# Residue replacements in a minibinder against a YbhB/YbcL family protein

The target is an archaeal Raf kinase inhibitor-like protein of the YbhB/YbcL family.

Target sequence: MANPIVEIDFTVFPKRHTCVGEDVSPEIRISRLESPYCALILSDPGAPGGEFAHWLIWNIKKPDRIPENIPKTPEVSSPFAALQGTNDFGKIGYNGPCPPKGSAHEYYFNLYGLDAPLQCAPGATLAELKQAMKGHEKEYSGTAVATFRRE

Starting binder sequence: ASPEDRRQEERLNEDFQYFQQALEQAGTRRAKIKILQGYIAQLEEEAKTASGYVRGVIEANLAILRAMLAALLQ

Computed backbone of the complex, before any changes:
């Protein structure tokens, strides 16, 4: 029995996917996902004050790929149907690494297989999404990790 | 202050800078309040076991954060 795999093309975030560039979501490749739906959470668990969510996206129907630059909207219709949450910057969708100059942080991509679409309203926070996932998450990818140091 | 106290002070300064950057990037008043509350709670917990020197640094940071939170709340 194999866990799903999340793959990214970098171990250090390119500027394009950070606040010093276009700040758009990266491409995510997914394999071995058996569940009909998934959720993906990008967070910095080492942030002051606790886990800091950068991207919350869920109810993606069994994808093999999330292309880069997912629209920053609570409901996504292209390239696939999905819902997005309010990240810990208070914004919808993806906001990439934005540490102060001279600091480096680790950012964790976590993918969860879901047995059904979650009844979780678009714009949900990390806490609300985690609550909605209880009892529905059947698979977990482990983590894909990348770092970013600002200057 | 001991060498360990100095290392903890440096970590606390780096954390404070991270927090300020997050606060600057926050898009709503509600998000700013949540960021402040989370960090205040963490520092209050750390203060319980900190040395006298490190606790002094923590309490100074808490005073600033509590003032920021109060201003955002009214």
């Amino acid at each position: 029995m194999a866990n799903p795999i999340v793959e990214i093309d970098f171990t250090v975030f390119p500027k394009r996917h950070t606040c010093v560039g276009e700040d758009v979501s990266p491409e995510i490749r997914i394999s071995r996902l058996e569940s009909p739906y998934c959720a993906l959470i990008l967070s910095d668990p080492g942030a002051p004050g606790g886990e800091f969510a950068h991207w919350l996206i869920w109810n993606i129907k069994k994808p093999d790929r999330i292309p880069e630059n997912i629209p920053k909207t609570p409901e996504v219709s292209s390239p696939f149907a999905a819902l997005q949450g309010t990240n810990d910057f208070g914004k919808i969708g993806y906001n990439g690494p934005c540490p102060p100059k001279g600091s480096a942080h680790e950012y964790y991509f976590n993918l969860y297989g879901l047995d059904a679409p979650l009844q979780c309203a678009p714009g949900a926070t990390l806490a609300e999404l985690k609550q909605a996932m209880k009892g529905h998450e059947k698979e977990y990818s482990g983590t894909a990790v990348a770092t970013f140091r600002r200057e | 202050a001991s060498p360990e106290d100095r290392r903890q002070e440096e970590r606390l300064n780096e954390d404070f800078q991270y927090f300020q950057q997050a606060l600057e990037q926050a898009g709503t008043r509600r998000a700013k309040i949540k960021i402040l509350q989370g960090y205040i709670a963490q520092l209050e917990e750390e203060a319980k076991t900190a040395s006298g020197y490190v606790r002094g640094v923590i309490e100074a940071n808490l005073a600033i954060l509590r003032a920021m939170l109060a201003a955002l709340l009214q």

Every structure and every effect on binding described here is predicted by computer rather than measured.

1. The first design makes the replacement Y39→V in helix 2 of the binder, where the tyrosine rests against target P48. Should it be adopted, the target is expected to be held more weakly. The model cannot place this variant with confidence, so its contacts are unknown, but a short, branched valine may fail to reach the proline. The starting sequence remains the template, meaning the best design so far, on which the next is built.

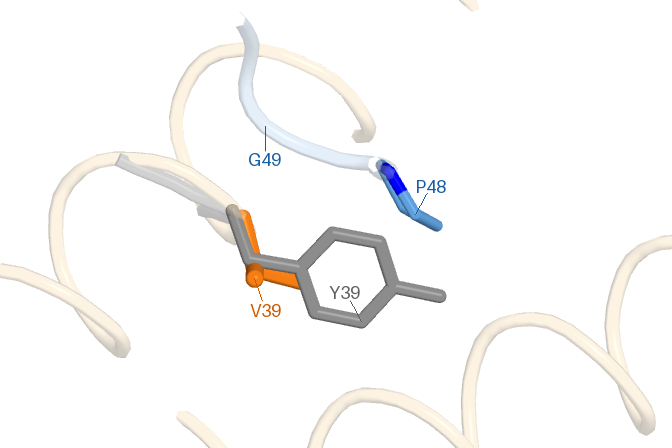
Y39→V is shown beside target P48 and G49, with the old side chain in gray, the new one in orange and target residues in blue. The close-ups each come from a single predicted structure, whose polar contacts are dashed; some don't hold up in repeat predictions, and the text doesn't count them.

2. G38→R puts a long, positively charged side chain in helix 2, where glycine only grazes target G49. The replacement is predicted to be highly favorable for binding. The arginine lies against G49, forms hydrogen bonds to the target backbone at G49, G50 and E51, and makes a salt bridge with target D88. In this template, the gain probably comes from one side chain engaging two target loops. R38 is carried forward.

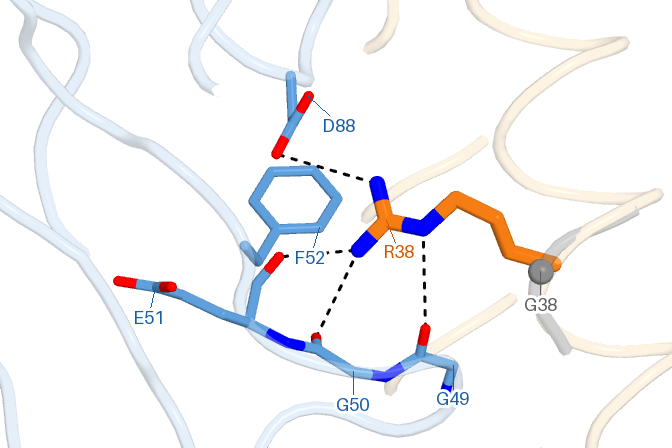
G38→R is shown with target G49, G50, E51, F52 and D88.

3. Q25→D/Q42→F alters both helices. In helix 1, Q25 contacts target F89 and C98 and has a backbone hydrogen bond with K91; in helix 2, Q42 touches target P48 and G49 and bonds to the G49 backbone. If this pair is engineered into the binder, the target is predicted to find it a much looser partner. D25 loses the C98 contact, and F42 keeps its packing but cannot form the hydrogen bond. Binder I35 also leaves target F52, and R38 loses its bond to G49, although binder Q21 gains one to target R150. The losses plausibly outweigh that gain, but neither replacement can be blamed alone.

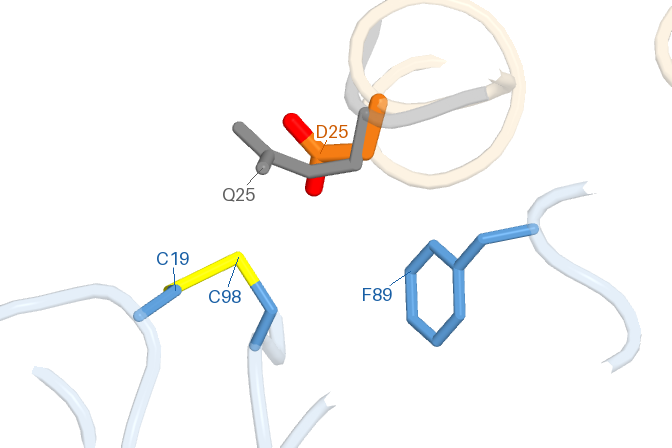
Q25→D is shown with target C19, F89 and C98.

4. Binder Q21, in helix 1, lies against target C98 and P100. It is Q21→Y that is examined here, and predicted binding worsens. The tyrosine touches target P99 and P100 and no longer meets C98. Aromatic rings often pair well with proline, but this site may better suit a flexible, polar side chain.

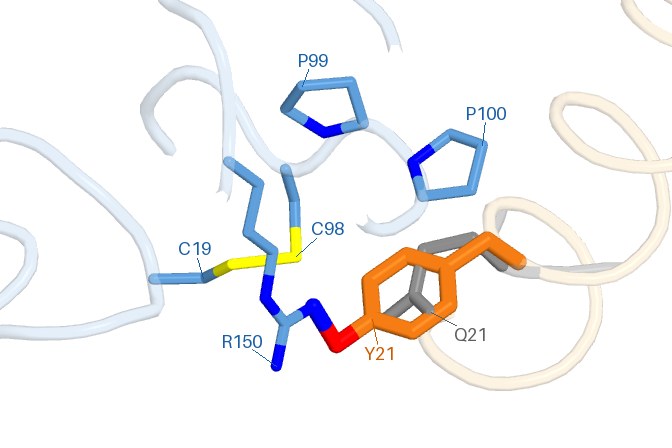
Q21→Y is shown with target C19, C98, P99, P100 and R150.

5. E10→R/T49→S changes one residue in each of helices 1 and 2, neither in sustained contact with the target. When the pair is introduced into the template, modelled binding is left essentially unchanged. The new residues make no lasting contact either, which probably explains why even a charge reversal is tolerated. The template is kept.

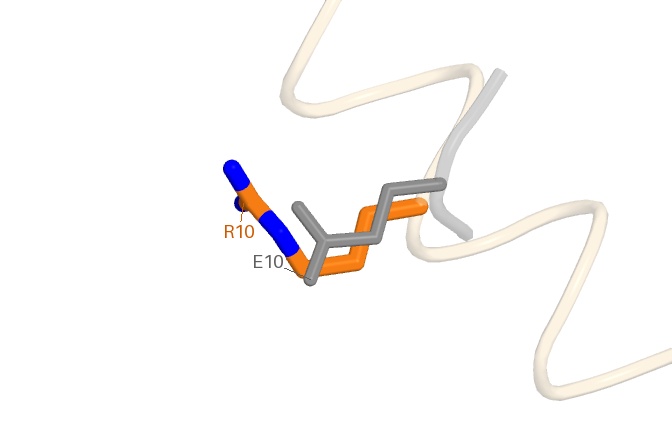
E10→R is shown, with no target residue near enough to be drawn.

6. The next design carries Y18→L/T28→F. Y18, in helix 1, forms a hydrogen bond to target D44 and nestles among A47, P48, P100 and H105, whereas the binder's loop residue T28 just brushes target F89 and G90. The predicted interface is far worse than that of the template, and no reliable bound arrangement emerges. Loss of the tyrosine ring and hydroxyl is a likely cause, although the bulky F28 may also contribute.

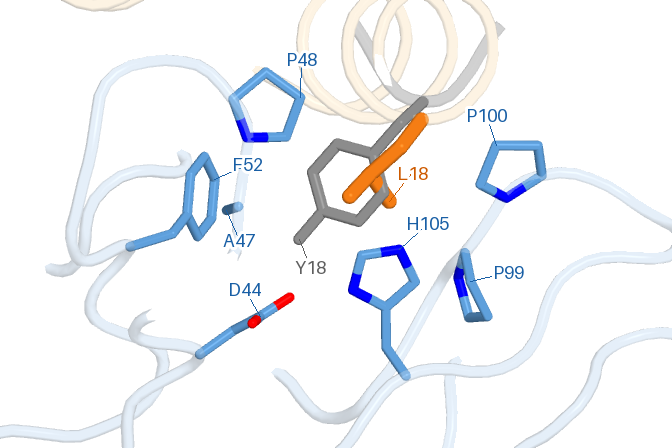
Y18→L is shown with target D44, A47, P48, F52, P99, P100 and H105.

7. Q21→F returns to the binder glutamine that touches target C98 and P100. Should this replacement be adopted, the model expects a weaker hold on the target. Like tyrosine, phenylalanine exchanges C98 for P99, and binder Q42 also loses contact with target P48. Since both aromatic residues fare poorly, the difficulty probably lies with the rigid ring and not with the tyrosine hydroxyl.

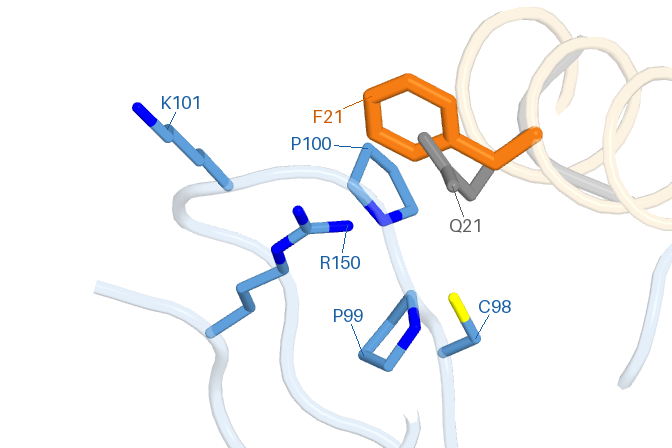
Q21→F is shown with target C98, P99, P100, K101 and R150.

8. Y18→I/R38→M places hydrophobic side chains at two positions. Y18 bonds to target D44 and sits against A47, P48, P100 and H105, while R38 links the target's G49–E51 backbone with D88. The combination is computed to be highly unfavorable for binding, and the binder's position on the target becomes uncertain. Neither new side chain can reproduce the polar interactions of the old one, a plausible explanation that leaves their separate effects unresolved.

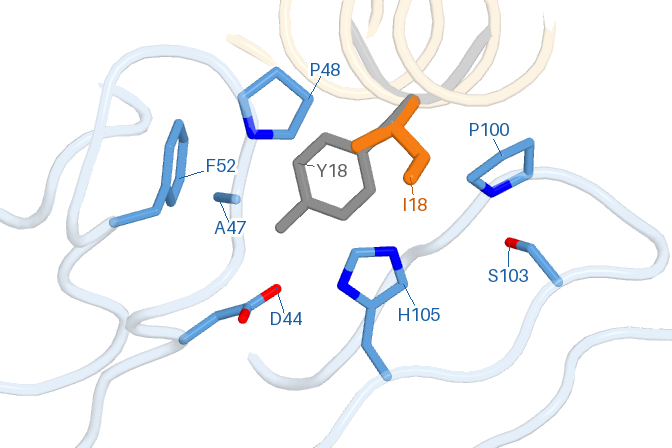
Y18→I, with the variant laid onto the earlier design's pose, is shown with target D44, A47, P48, F52, P100, S103 and H105.

9. R38→K substitutes an amine for the guanidinium group of the residue that bonds to the target's G49–E51 backbone and pairs with D88. If it is engineered into the binder, the target is expected to find it a roughly unchanged partner. Lysine retains the G49 contact and the bond to the E51 backbone, without the salt bridge. A long, positive side chain thus appears sufficient here, even without arginine's full network. The template keeps R38.

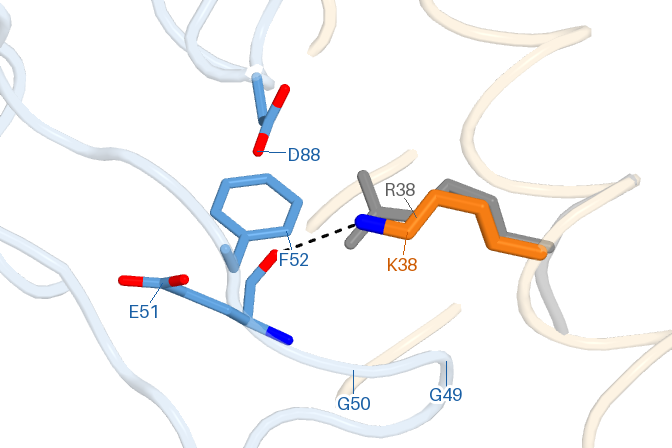
R38→K is shown with target G49, G50, E51, F52 and D88.

10. D15→V/R38→N changes a helix 1 aspartate that touches target P48, together with the arginine that spans target G49–E51 and D88. The predicted consequence is that binding worsens greatly. The model finds no dependable placement from which to read new contacts. Asparagine lacks the reach and charge of arginine, and the β-branched valine may sit poorly at position 15; either or both could be responsible.

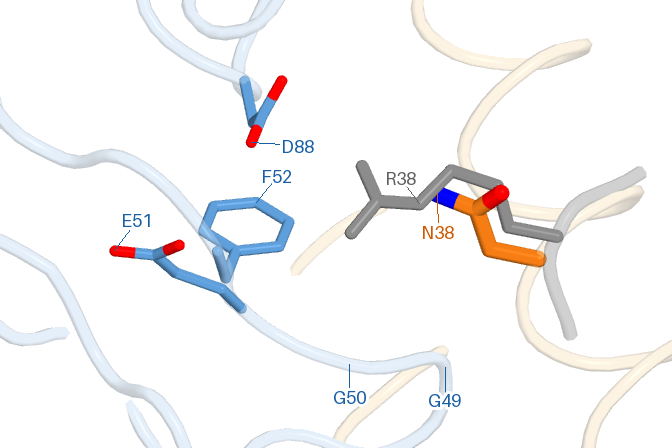
R38→N is shown with target G49, G50, E51, F52 and D88.

11. R38→Q, made alone, puts a neutral amide in place of the arginine that engages the target's loop backbone and D88. When it is introduced into the template, predicted binding is greatly weakened. Glutamine still touches target G49 but makes none of the hydrogen bonds. Binder K34 takes up a salt bridge with D88, which evidently does not compensate. Comparison with lysine suggests that this template relies on a positive side chain reaching the target backbone.

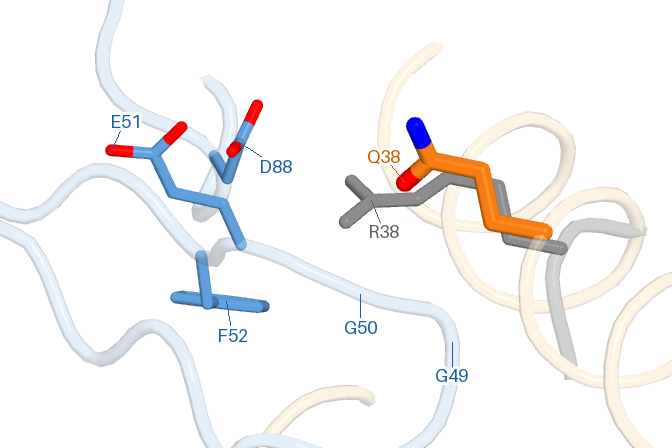
R38→Q is shown with target G49, G50, E51, F52 and D88.

12. Y18→N exchanges the tyrosine that bonds to target D44 and contacts A47, P48, P100 and H105 for a small polar residue. The computed interface is much poorer than the template's, and the variant has no trustworthy bound position. This single replacement isolates the importance of Y18. Asparagine can form hydrogen bonds, but it is probably too short to reach D44 or to fill the space between the prolines.

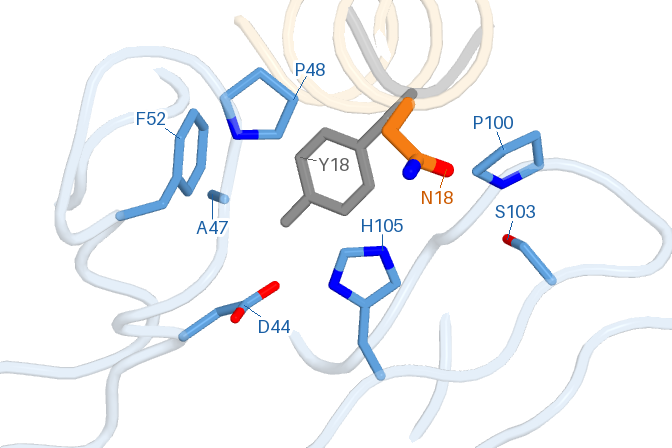
Y18→N, with the variant laid onto the earlier design's pose, is shown with target D44, A47, P48, F52, P100, S103 and H105.

13. I35→L moves the branch point of a helix 2 side chain that leans on target F52. Should it be adopted, the target is predicted to be held about equally tightly. Leucine keeps the F52 contact, while binder Q42 slips away from target P48. The aromatic ring seems to accept either aliphatic shape, and the template retains I35.

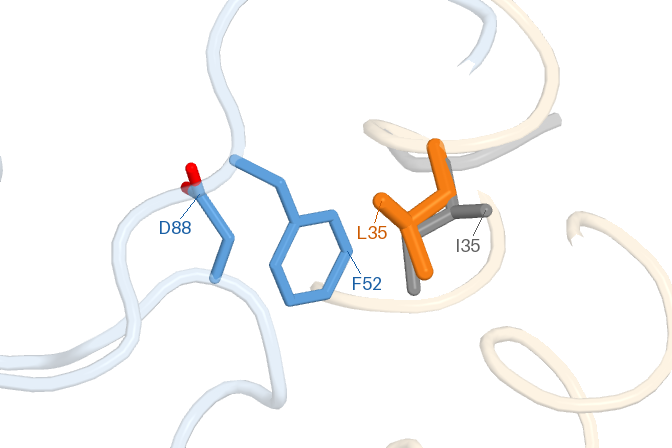
I35→L is shown with target F52 and D88.

14. A26→L enlarges a binder loop residue that makes only glancing contact with target F89 and K91. The replacement is predicted to be unfavorable for binding. Leucine does settle against F89, and binder F19, I35 and Y39 gain contacts with target P48, D88 and G49, respectively. However, binder Y18, Q21 and A22 lose theirs with target A47, C98 and F52. The added bulk may shift helix 1 out of its seat, so that the new contacts cost more than they return.

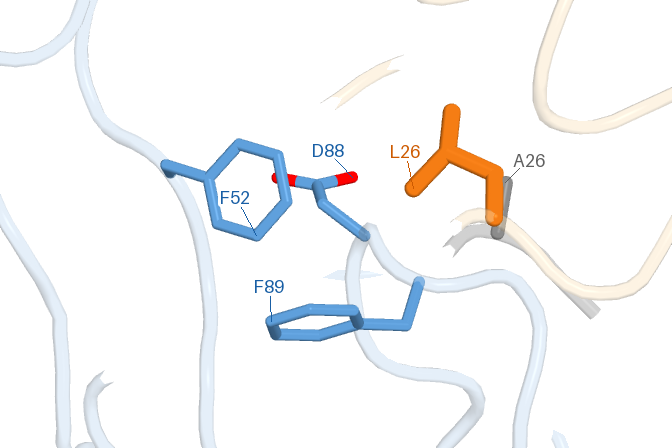
A26→L is shown with target F52, D88 and F89.

15. D15→E/Q25→N lengthens one helix 1 side chain and shortens another. D15 touches target P48, and Q25 contacts target F89 and C98 and has a backbone hydrogen bond with K91. If the pair is engineered into the binder, the target is expected to find it a tighter partner. Both new residues keep those contacts. Elsewhere, binder F19 meets target P48 and binder K34 pairs with target D88, while Q42 leaves P48. A subtle adjustment of fit may explain the gain, which cannot be assigned to either replacement alone. This design becomes the template.

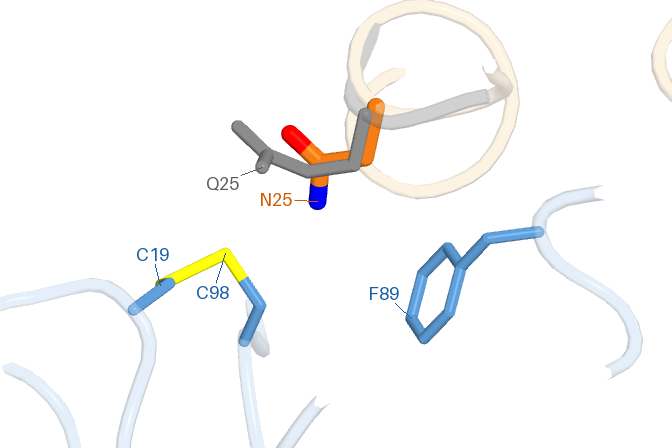
Q25→N is shown with target C19, F89 and C98.

16. R38→N is now made alone in the new template, where arginine still bonds to the target's G49–E51 backbone and pairs with D88. In this case, predicted binding holds about level. Asparagine keeps only the G49 contact, so the contacts do not explain the result. The template with E15 and N25 may depend less on position 38 than its predecessor. Its salt bridge from K34 to target D88 could help, although that same bridge does not rescue design 11. R38 is retained.

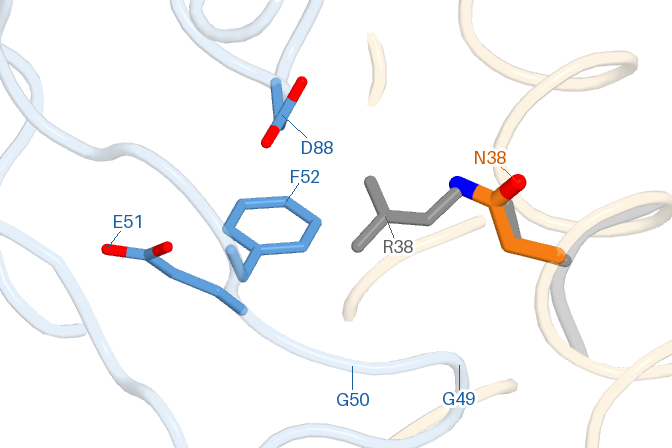
R38→N is shown beside target G49, G50, E51, F52 and D88.

17. F19→V reduces the size of a helix 1 residue that rests on target P48. When it is introduced into the template, predicted binding is improved. Valine maintains the P48 contact, while binder Y18 loses a contact with target P99 and binder K34 loses its salt bridge with target D88. These changes do not account for the gain, although a smaller side chain may fit more easily beside the proline. V19 is carried forward.

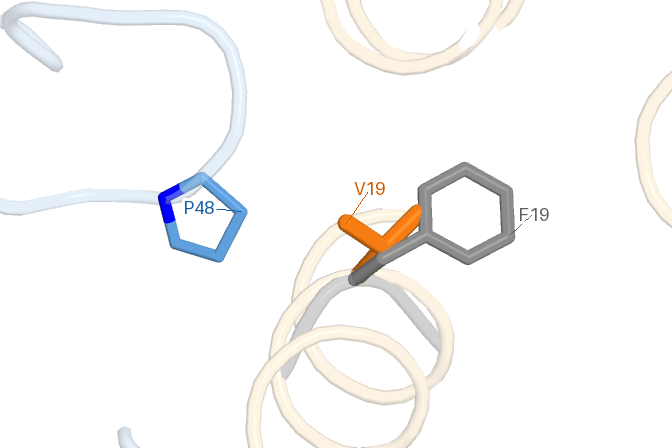
F19→V is shown with target P48.

Design 17 is the best overall. It carries D15→E/F19→V/Q25→N/G38→R, has a confidently modelled interface, and is predicted to bind far better than the starting binder.

Final binder sequence: ASPEDRRQEERLNEEFQYVQQALENAGTRRAKIKILQRYIAQLEEEAKTASGYVRGVIEANLAILRAMLAALLQ

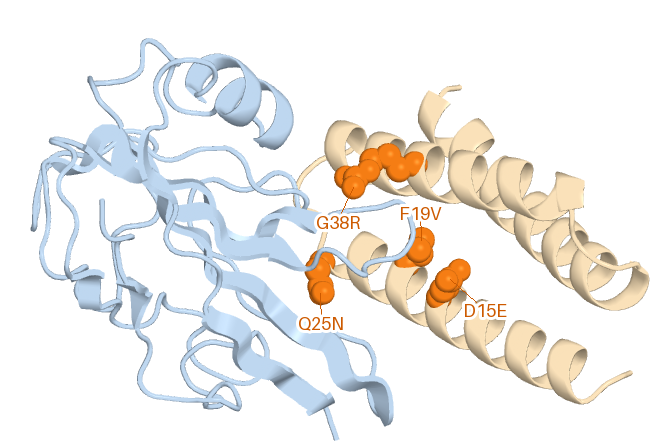
The whole final complex is shown with the target in pale blue, the binder in pale orange and the side chains that differ from the start as orange spheres.

The predictions favor a binder anchored by tyrosine at position 18, with its ring among target A47, P48, P100 and H105 and a hydrogen bond to D44. They also favor a long, positive residue at position 38, facing the target's G49–E51 backbone. Arginine additionally reaches target D88, but lysine does about as well, and asparagine is tolerated once E15 and N25 are present.

Around target P48, the preferred binder residues are tyrosine over valine at 39 and valine over phenylalanine at 19, with glutamate at 15 favored in combination with asparagine at 25. Neutral amides serve at binder positions 21, 25 and 42: Q21 meets target P100 and R150, N25 meets F89 and C98, and Q42 bonds to the G49 backbone. Target F52 is covered by binder A22 and by either isoleucine or leucine at 35, while binder G27 pairs backbone to backbone with target F89.

The predictions argue against replacing Y18, placing aromatic rings at 21, enlarging A26 to leucine, or combining aspartate at 25 with phenylalanine at 42. Glycine and glutamine at 38 are also disfavored, at least in a binder that lacks E15 and N25.